Mutating a minibinder against an EndoU domain

A phenylalanine lay on a strand of the target, offering its aromatic ring in a site crowded with arginines and lysines. The target was an EndoU domain-containing protein from Bacillota, and the sequence used may represent only one domain of it.

Target sequence: MLEQLEHTESFRENTVKHIFEGEVRRRQAKGYHYVNIEGTAGEAIPDTRVDLGNGVYEVDVKVNGVIKHAKSTIFPDTMSPQEVVDVINEAYNNREYIEGTRNTYSGTAKNGIKIDMFLDKNGKIISAFPSQNQ

The starting design was a helical minibinder of 70 residues: DFERRFLESMIDPEAEEPIKAFVEAASRAGVTDEQLEAMDGGQLLALMAEAKDRGLLSDADYHTLKANFQ

The two are predicted to dock like this:
């Protein structure tokens, strides 16, 4: 399923896993910004959900049983994984640098979702997720 | 040693300078490497926020470090 995602040439190798499955490093859970895939290590805690607009919400999550110490902003459950990749690319193509950061950019997809992203020195996407300010 | 291990855990592999700045700020506040290595993510976030509030850590470095928890 995730292996069949197209248009990921601007993503770093680990970015799809980070966004769609989450990861654990140094006993810290990271990522997991899309919840509508069965069988991932990621799990949202439903009672913690707060809607942010445009179908985006924030929620507490676990990855492989490890609690993430920041809320995840979640792409709308009505979007397919490929649609999530496509809107990330739309925001990437219209990205603007966020002043006061090292490498944070923000863009707005055609469907109106604002997306924040971190880029490496080669312009590849390290992570991308819905902005808290929808 | 905390510095190297923490950098290896970052989602941003280029975050060397923000981490160095954080370790230096923690040292000035009397927090040892052993104490840092024992902290969980929530404790580290709280210390990073405190360092920023005290002017020991720049806003940009804080933002990069906080982004590690995304």
């Amino acid at each position: 399923m995730l292996e069949q995602l197209e248009h990921t040439e601007s993503f770093r190798e680990n970015t799809v896993k980070h966004i769609f499955e989450g990861e654990v490093r140094r006993r810290q859970a990271k990522g997991y910004h899309y919840v509508n895939i069965e069988g991932t290590a990621g799990e949202a805690i439903p009672d913690t959900r707060v809607d942010l607009g445009n179908g985006v919400y924030e929620v507490d999550v676990k990855v492989n049983g490890v609690i993430k110490h920041a809320k995840s902003t979640i792409f709308p459950d009505t979007m397919s994984p490929q649609e999530v990749v496509d809107v990330i690319n739309e925001a990437y193509n219209n990205r603007e640098y966020i002043e006061g950061t090292r490498n944070t950019y923000s863009g707005t997809a055609k469907n109106g979702i604002k997306i924040d992203m971190f880029l490496d020195k080669n312009g590849k996407i390290i992570s991308a997720f819905p902005s808290q300010n929808q | 040693d905390f510095e190297r291990r923490f950098l290896e855990s970052m989602i941003d592999p280029e975050a060397e300078e923000p981490i160095k700045a954080f370790v230096e700020a923690a040292s000035r506040a009397g927090v040892t490497d052993e104490q840092l290595e024992a902290m969980d993510g929530g404790q580290l976030l709280a210390l990073m926020a405190e360092a920023k509030d005290r002017g020991l850590l720049s806003d940009a470095d804080y933002h990069t470090l906080k982004a590690n928890f995304q």

Every structure here was predicted, and every binding outcome was inferred from those models without any measurement.

In the starting model, that phenylalanine, the target's Phe118, met two parts of the binder: Ile11, in the loop after the first helix, and Ala67 and Gln70, near the end of the chain. Each round made one mutation in the incumbent, meaning the best design so far, and compared the two.

Round 1 tried Gln70Ile, and predicted binding was essentially unchanged. Either side chain at this last position of the binder rested against the target's Phe118 and Phe129, and the backbone hydrogen bond to the target's Gly31 survived. Bonds from the binder's backbone to the target's His33 and Lys68 gave way to one with His18. The starting design remained the incumbent.

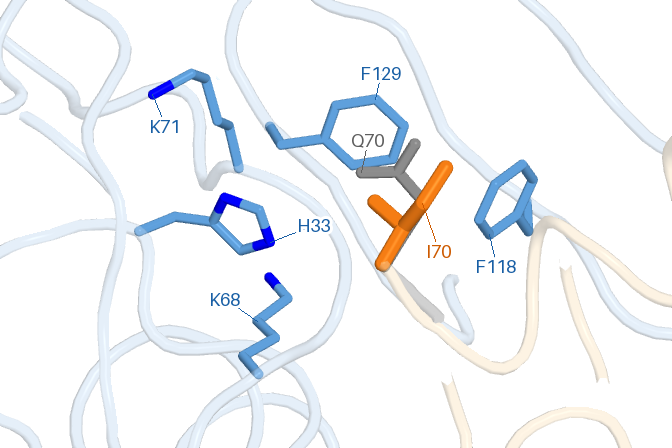
Gln70Ile is shown with the old side chain in gray, the new one in orange, and target residues including His33, Phe118 and Phe129 in blue. The close-ups each come from a single predicted structure, whose polar contacts are dashed; only those that persist from model to model count as bonds in the text.

With Ile11Ser, in round 2, the design was predicted to bind worse. From its loop, the isoleucine had nestled against the target's His18, Lys30, Phe118 and Ile126, whereas the serine variant could not be placed reliably. A small polar side chain probably left this partly hydrophobic patch poorly covered. Ile11 stayed.

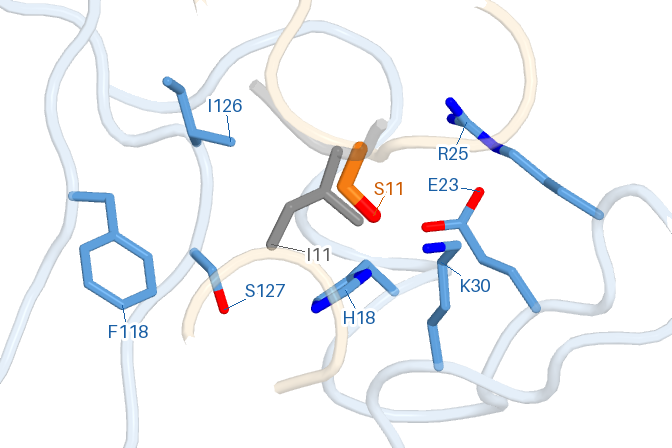
Ile11Ser is shown among target residues including His18, Lys30, Phe118 and Ile126.

Round 3 made Glu14Asp, and predicted affinity was higher. In the same binder loop, the glutamate had pressed against the target's Asp120, bringing like charges together. Aspartate, shorter by one methylene group, avoided that encounter while still touching the target's Lys121 and hydrogen bonding to its backbone. The binder's Pro13 also gained contact with the target's Ile126. Relief of repulsion was a plausible cause, and this variant became the incumbent.

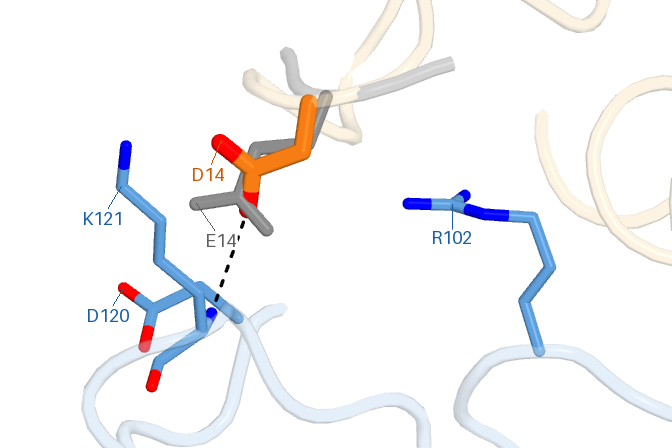
Glu14Asp is shown beside the target's Arg102, Asp120 and Lys121.

Round 4 returned to Gln70Ile, now alongside Asp14, and predicted affinity stayed about level. This time the terminal residue kept its backbone bonds to the target's Gly31, His33 and Lys68, along with its contact with Phe118 and Phe129. Hydrogen bonds made by the main chain can outlast a change of side chain, which may explain the tolerance. Gln70 was retained.

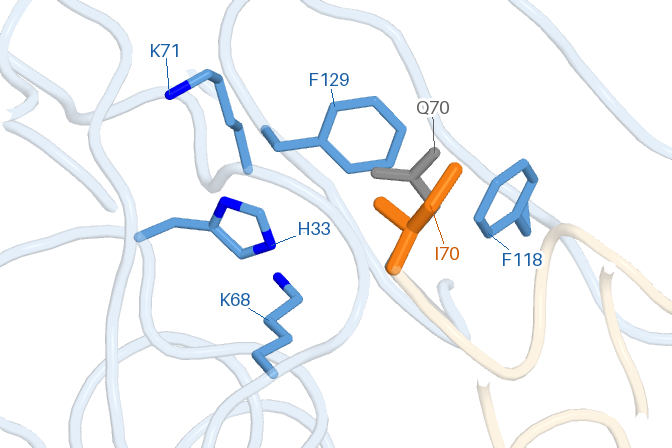
Gln70Ile is shown near the target's His33, Lys68, Phe118 and Phe129.

Thr64Asn, in round 5, left predicted binding much as it was. On the binder's fifth helix, threonine had hydrogen bonded to the target's Arg102, whereas asparagine only leaned against it. That arginine also exchanged a salt bridge with the binder's Asp12 for one with the binder's Asp61, so gains and losses may have cancelled. The mutation was not kept.

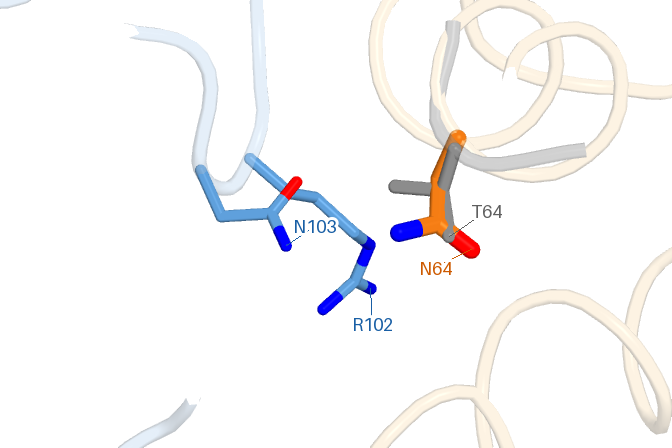
Thr64Asn is shown with the target's Arg102 and Asn103.

In round 6, the Phe69Tyr variant was predicted to bind about as well as the incumbent. At the end of the fifth helix, tyrosine preserved the contact with the target's Gln28 and added a hydrogen bond to it. A backbone bond to the target's Lys68 moved from binder position 70 to 69. A new hydrogen bond often just replaces one to water, as may have happened here, and Phe69 stayed.

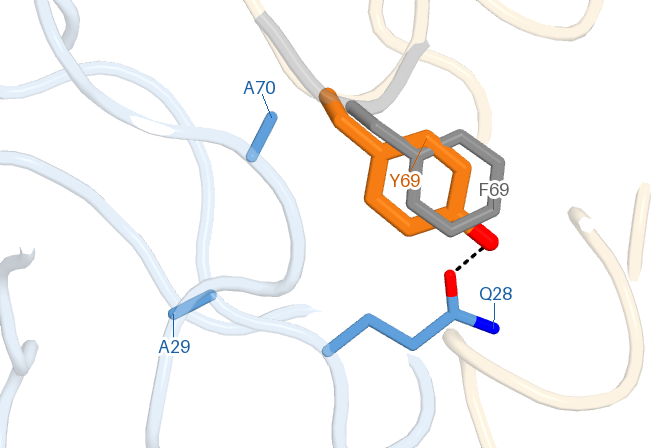
Phe69Tyr is shown next to the target's Gln28, Ala29 and Ala70.

Round 7 tested Glu8Arg, with no appreciable change in predicted affinity. Both side chains, on the binder's first helix, only grazed the target's Arg25. Reversing a charge near an arginine can be costly, but this position seemed too peripheral for it to matter. The incumbent stood.

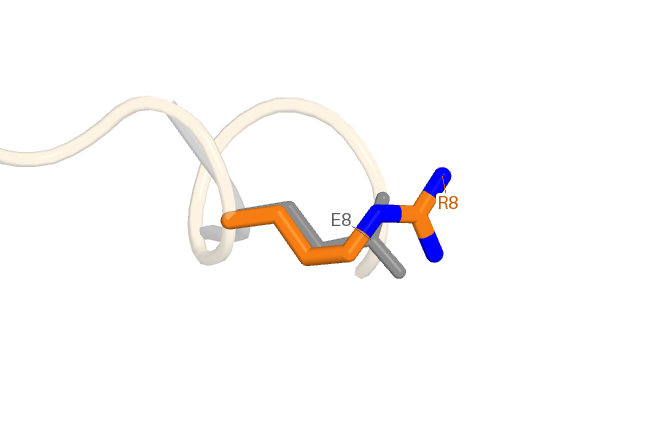
Glu8Arg is shown alone, with no target residue close enough to be drawn.

Predicted binding was about the same after Ala60Ile in round 8. The alanine, on the fifth helix, had touched the target's Thr101, and the larger isoleucine met its neighbors Gly100 and Arg102 instead. Backbone bonds appeared elsewhere, but the binder's Thr64 lost its hydrogen bond to Arg102. The extra bulk apparently rearranged contacts without net benefit, and Ala60 remained.

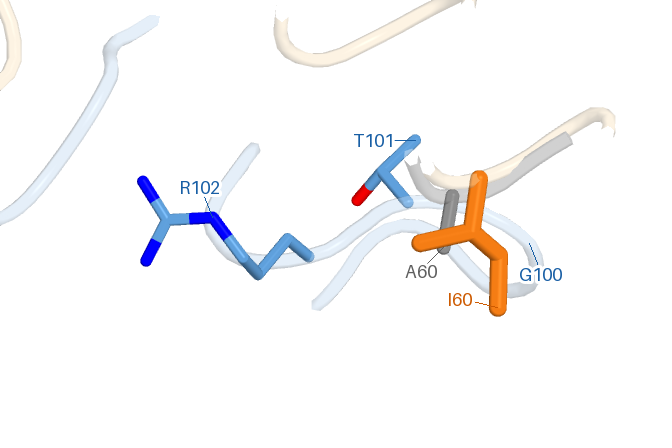
Ala60Ile is shown by the target's Gly100, Thr101 and Arg102.

Round 9 introduced Gln70Arg, and predicted affinity held roughly steady. Like glutamine, the terminal arginine lay against the target's Phe118 and Phe129 and used its backbone to bond with Gly31, His33 and Lys68. The binder's His63 gained a hydrogen bond to the target's Thr104, to no evident advantage. Polar, hydrophobic and charged side chains had now fared alike here, and the incumbent kept glutamine.

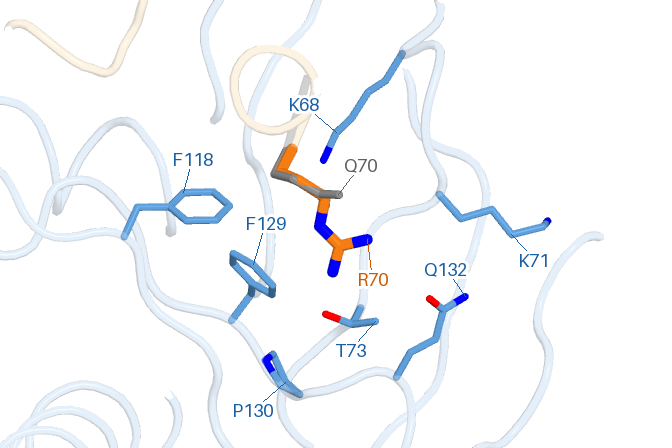
Gln70Arg is shown among target residues including Lys68, Lys71, Phe118 and Phe129.

For Ile11Lys, in round 10, predicted affinity was far lower. The incumbent's loop isoleucine sat against the target's His18 and Ile126, while the lysine variant gave no dependable arrangement from which to read contacts. Burying a charge is expensive, and the target's nearby Arg25 may have made a positive one less welcome still. The mutation was discarded.

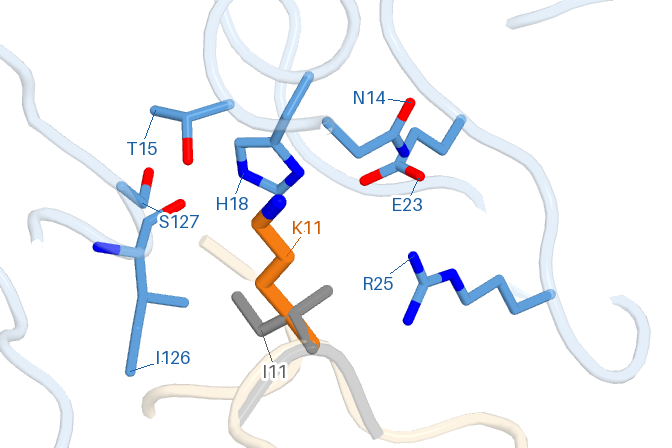
Ile11Lys is shown with target residues including His18, Glu23, Arg25 and Ile126.

Round 11 brought Pro13Phe, and the design was predicted to bind much worse. Proline had fitted against the target's Arg12, Asp120 and Ile126, but with phenylalanine the binder's placement became uncertain. Proline is compact and restricts the backbone, so the mutation could have loosened the loop, crowded the interface, or both. Pro13 was retained.

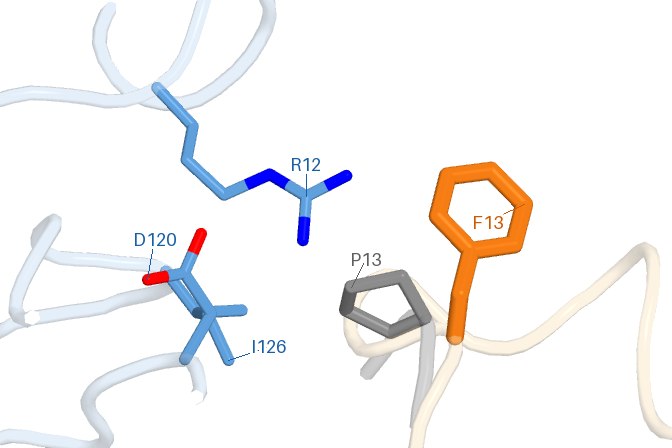
Pro13Phe is shown beside the target's Arg12, Asp120 and Ile126.

Ala67Leu, in round 12, improved predicted binding. This fifth-helix position touched the target's Phe118 before and after, but leucine offered the ring more nonpolar surface. The binder's Ile11 also came into contact with Phe118, its His63 with the target's Thr104, and its Gln70 backbone with the target's His18. Fuller packing around the aromatic ring was the likely benefit, and Leu67 joined Asp14 in the incumbent.

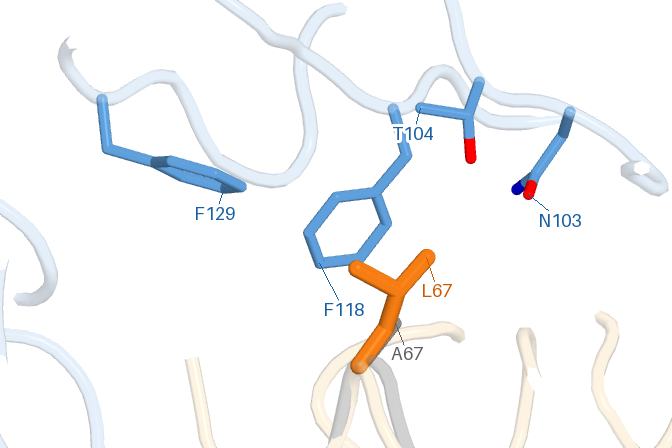
Ala67Leu is shown with the target's Asn103, Thr104, Phe118 and Phe129.

In round 13, the Asn68Asp variant was predicted to bind better. One step further along the same helix, asparagine had hydrogen bonded to the target's Lys30. Aspartate, similar in shape but negatively charged, lay against that lysine and formed a salt bridge. The binder's Ser9 gained a backbone bond to the same lysine, while contacts with the target's His69 and from the binder's Gln70 to the target's His18 lapsed. The charge pairing probably outweighed those losses, and Asp68 was carried forward.

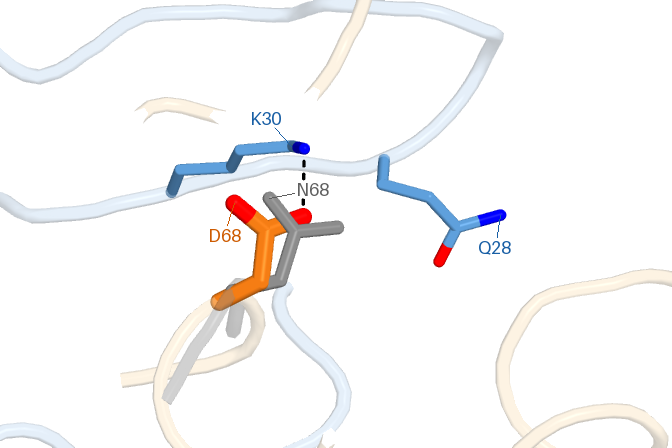
Asn68Asp is shown near the target's Gln28 and Lys30.

Round 14 tried Asp14Asn, which left predicted binding practically unchanged. Asparagine still touched the target's Lys121 and bonded to its backbone. The position lost its own backbone bond to the target's Arg102, while the binder's Pro18 gained contact with that arginine. Taken with round 3, this suggested that a short side chain need not be charged or neutral in particular, provided it held no negative charge against the target's Asp120. Asp14 stayed.

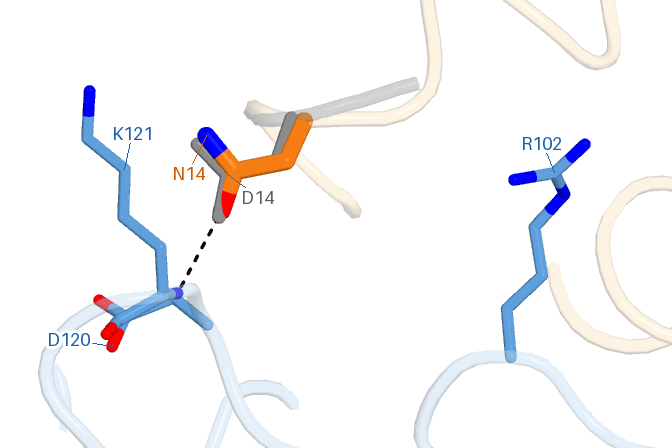
Asp14Asn is shown alongside the target's Arg102, Asp120 and Lys121.

With Ile11Asp, in round 15, predicted binding was sharply reduced. Isoleucine had covered the target's His18, Phe118 and Ile126, and the aspartate variant yielded no trustworthy model of the complex. Since serine, lysine and aspartate had all fared worse, the shared cause was probably lost hydrophobic packing, with a charge of either sign adding to the cost. The incumbent kept Ile11.

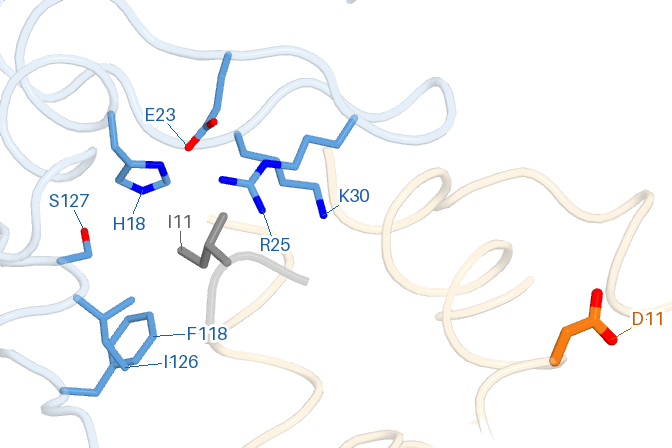
Ile11Asp is laid onto the earlier design's pose, among target residues including His18, Phe118 and Ile126.

Round 16 made Phe2Gln, and predicted affinity was lower. Both residues, at the start of the first helix, merely brushed the target's Arg26. Among several shifts elsewhere, the backbone of the binder's Gln70 traded the target's Lys68 for His18. The contacts did not clearly explain the decline, and the mutation was dropped.

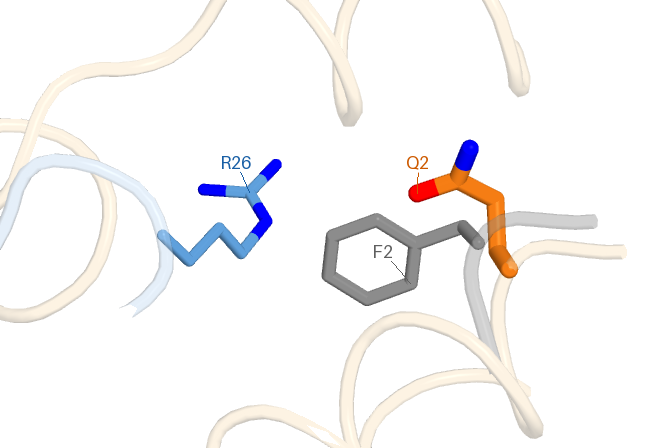
Phe2Gln is shown with the target's Arg26.

After Ser9Ala, in round 17, the design was predicted to bind far worse. At the end of the first helix, serine had rested against the target's Arg25 and Arg26 and made a backbone bond to its Lys30. The alanine variant could not be positioned with confidence. Alanine has the same backbone groups, so that bond alone was no explanation; the hydroxyl may have helped shape the turn into the loop or suited the polar surroundings. Ser9 remained.

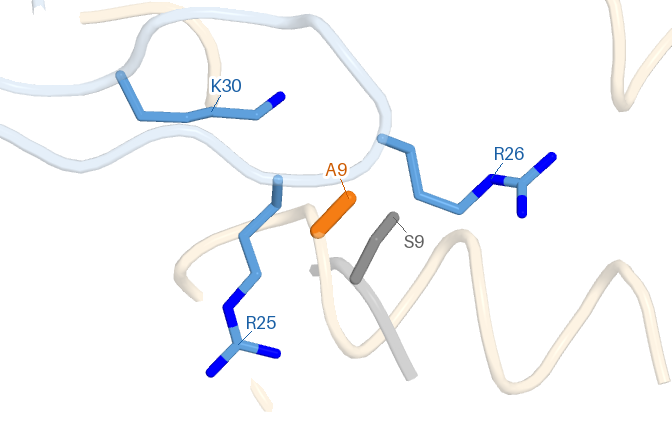
Ser9Ala is shown by the target's Arg25, Arg26 and Lys30.

The best design overall was the incumbent from round 13, which carried Glu14Asp, Ala67Leu and Asn68Asp and was predicted to bind far better than the starting design.

Final sequence: DFERRFLESMIDPDAEEPIKAFVEAASRAGVTDEQLEAMDGGQLLALMAEAKDRGLLSDADYHTLKLDFQ

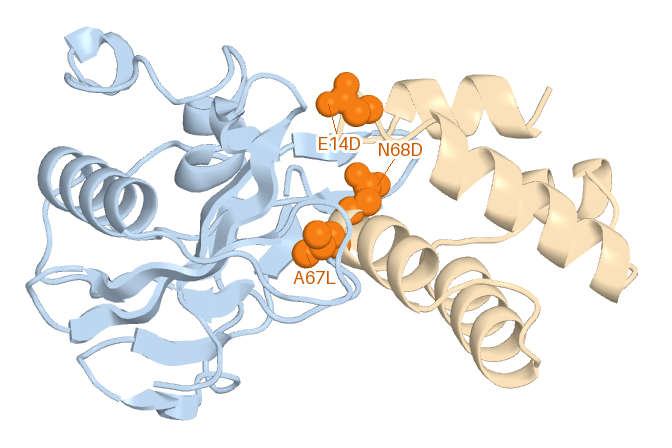
The whole final complex is shown with the target in pale blue, the binder in pale orange, and the side chains from Glu14Asp, Ala67Leu and Asn68Asp as orange spheres.

Against this target, the predictions favored an interface carried by two stretches of the binder. In the first, positions 9 to 14, they favored serine at 9 beside the target's Arg25 and Arg26, hydrophobic isoleucine at 11 against its His18, Phe118 and Ile126, and compact proline at 13. Position 14 suited a short polar side chain, aspartate or asparagine, able to bond to the backbone of the target's Lys121.

In the second stretch, near the binder's C terminus, they favored leucine over alanine at 67, against the target's Phe118, and a negative charge at 68, paired with the target's Lys30. Binder positions 8, 60, 64, 69 and 70 tolerated the substitutions tried without clear gain. The changes to avoid, as modelled, were a polar or charged residue at 11, a bulky ring at 13, alanine at 9, the longer glutamate at 14 and, for less clear reasons, glutamine in place of the binder's Phe2.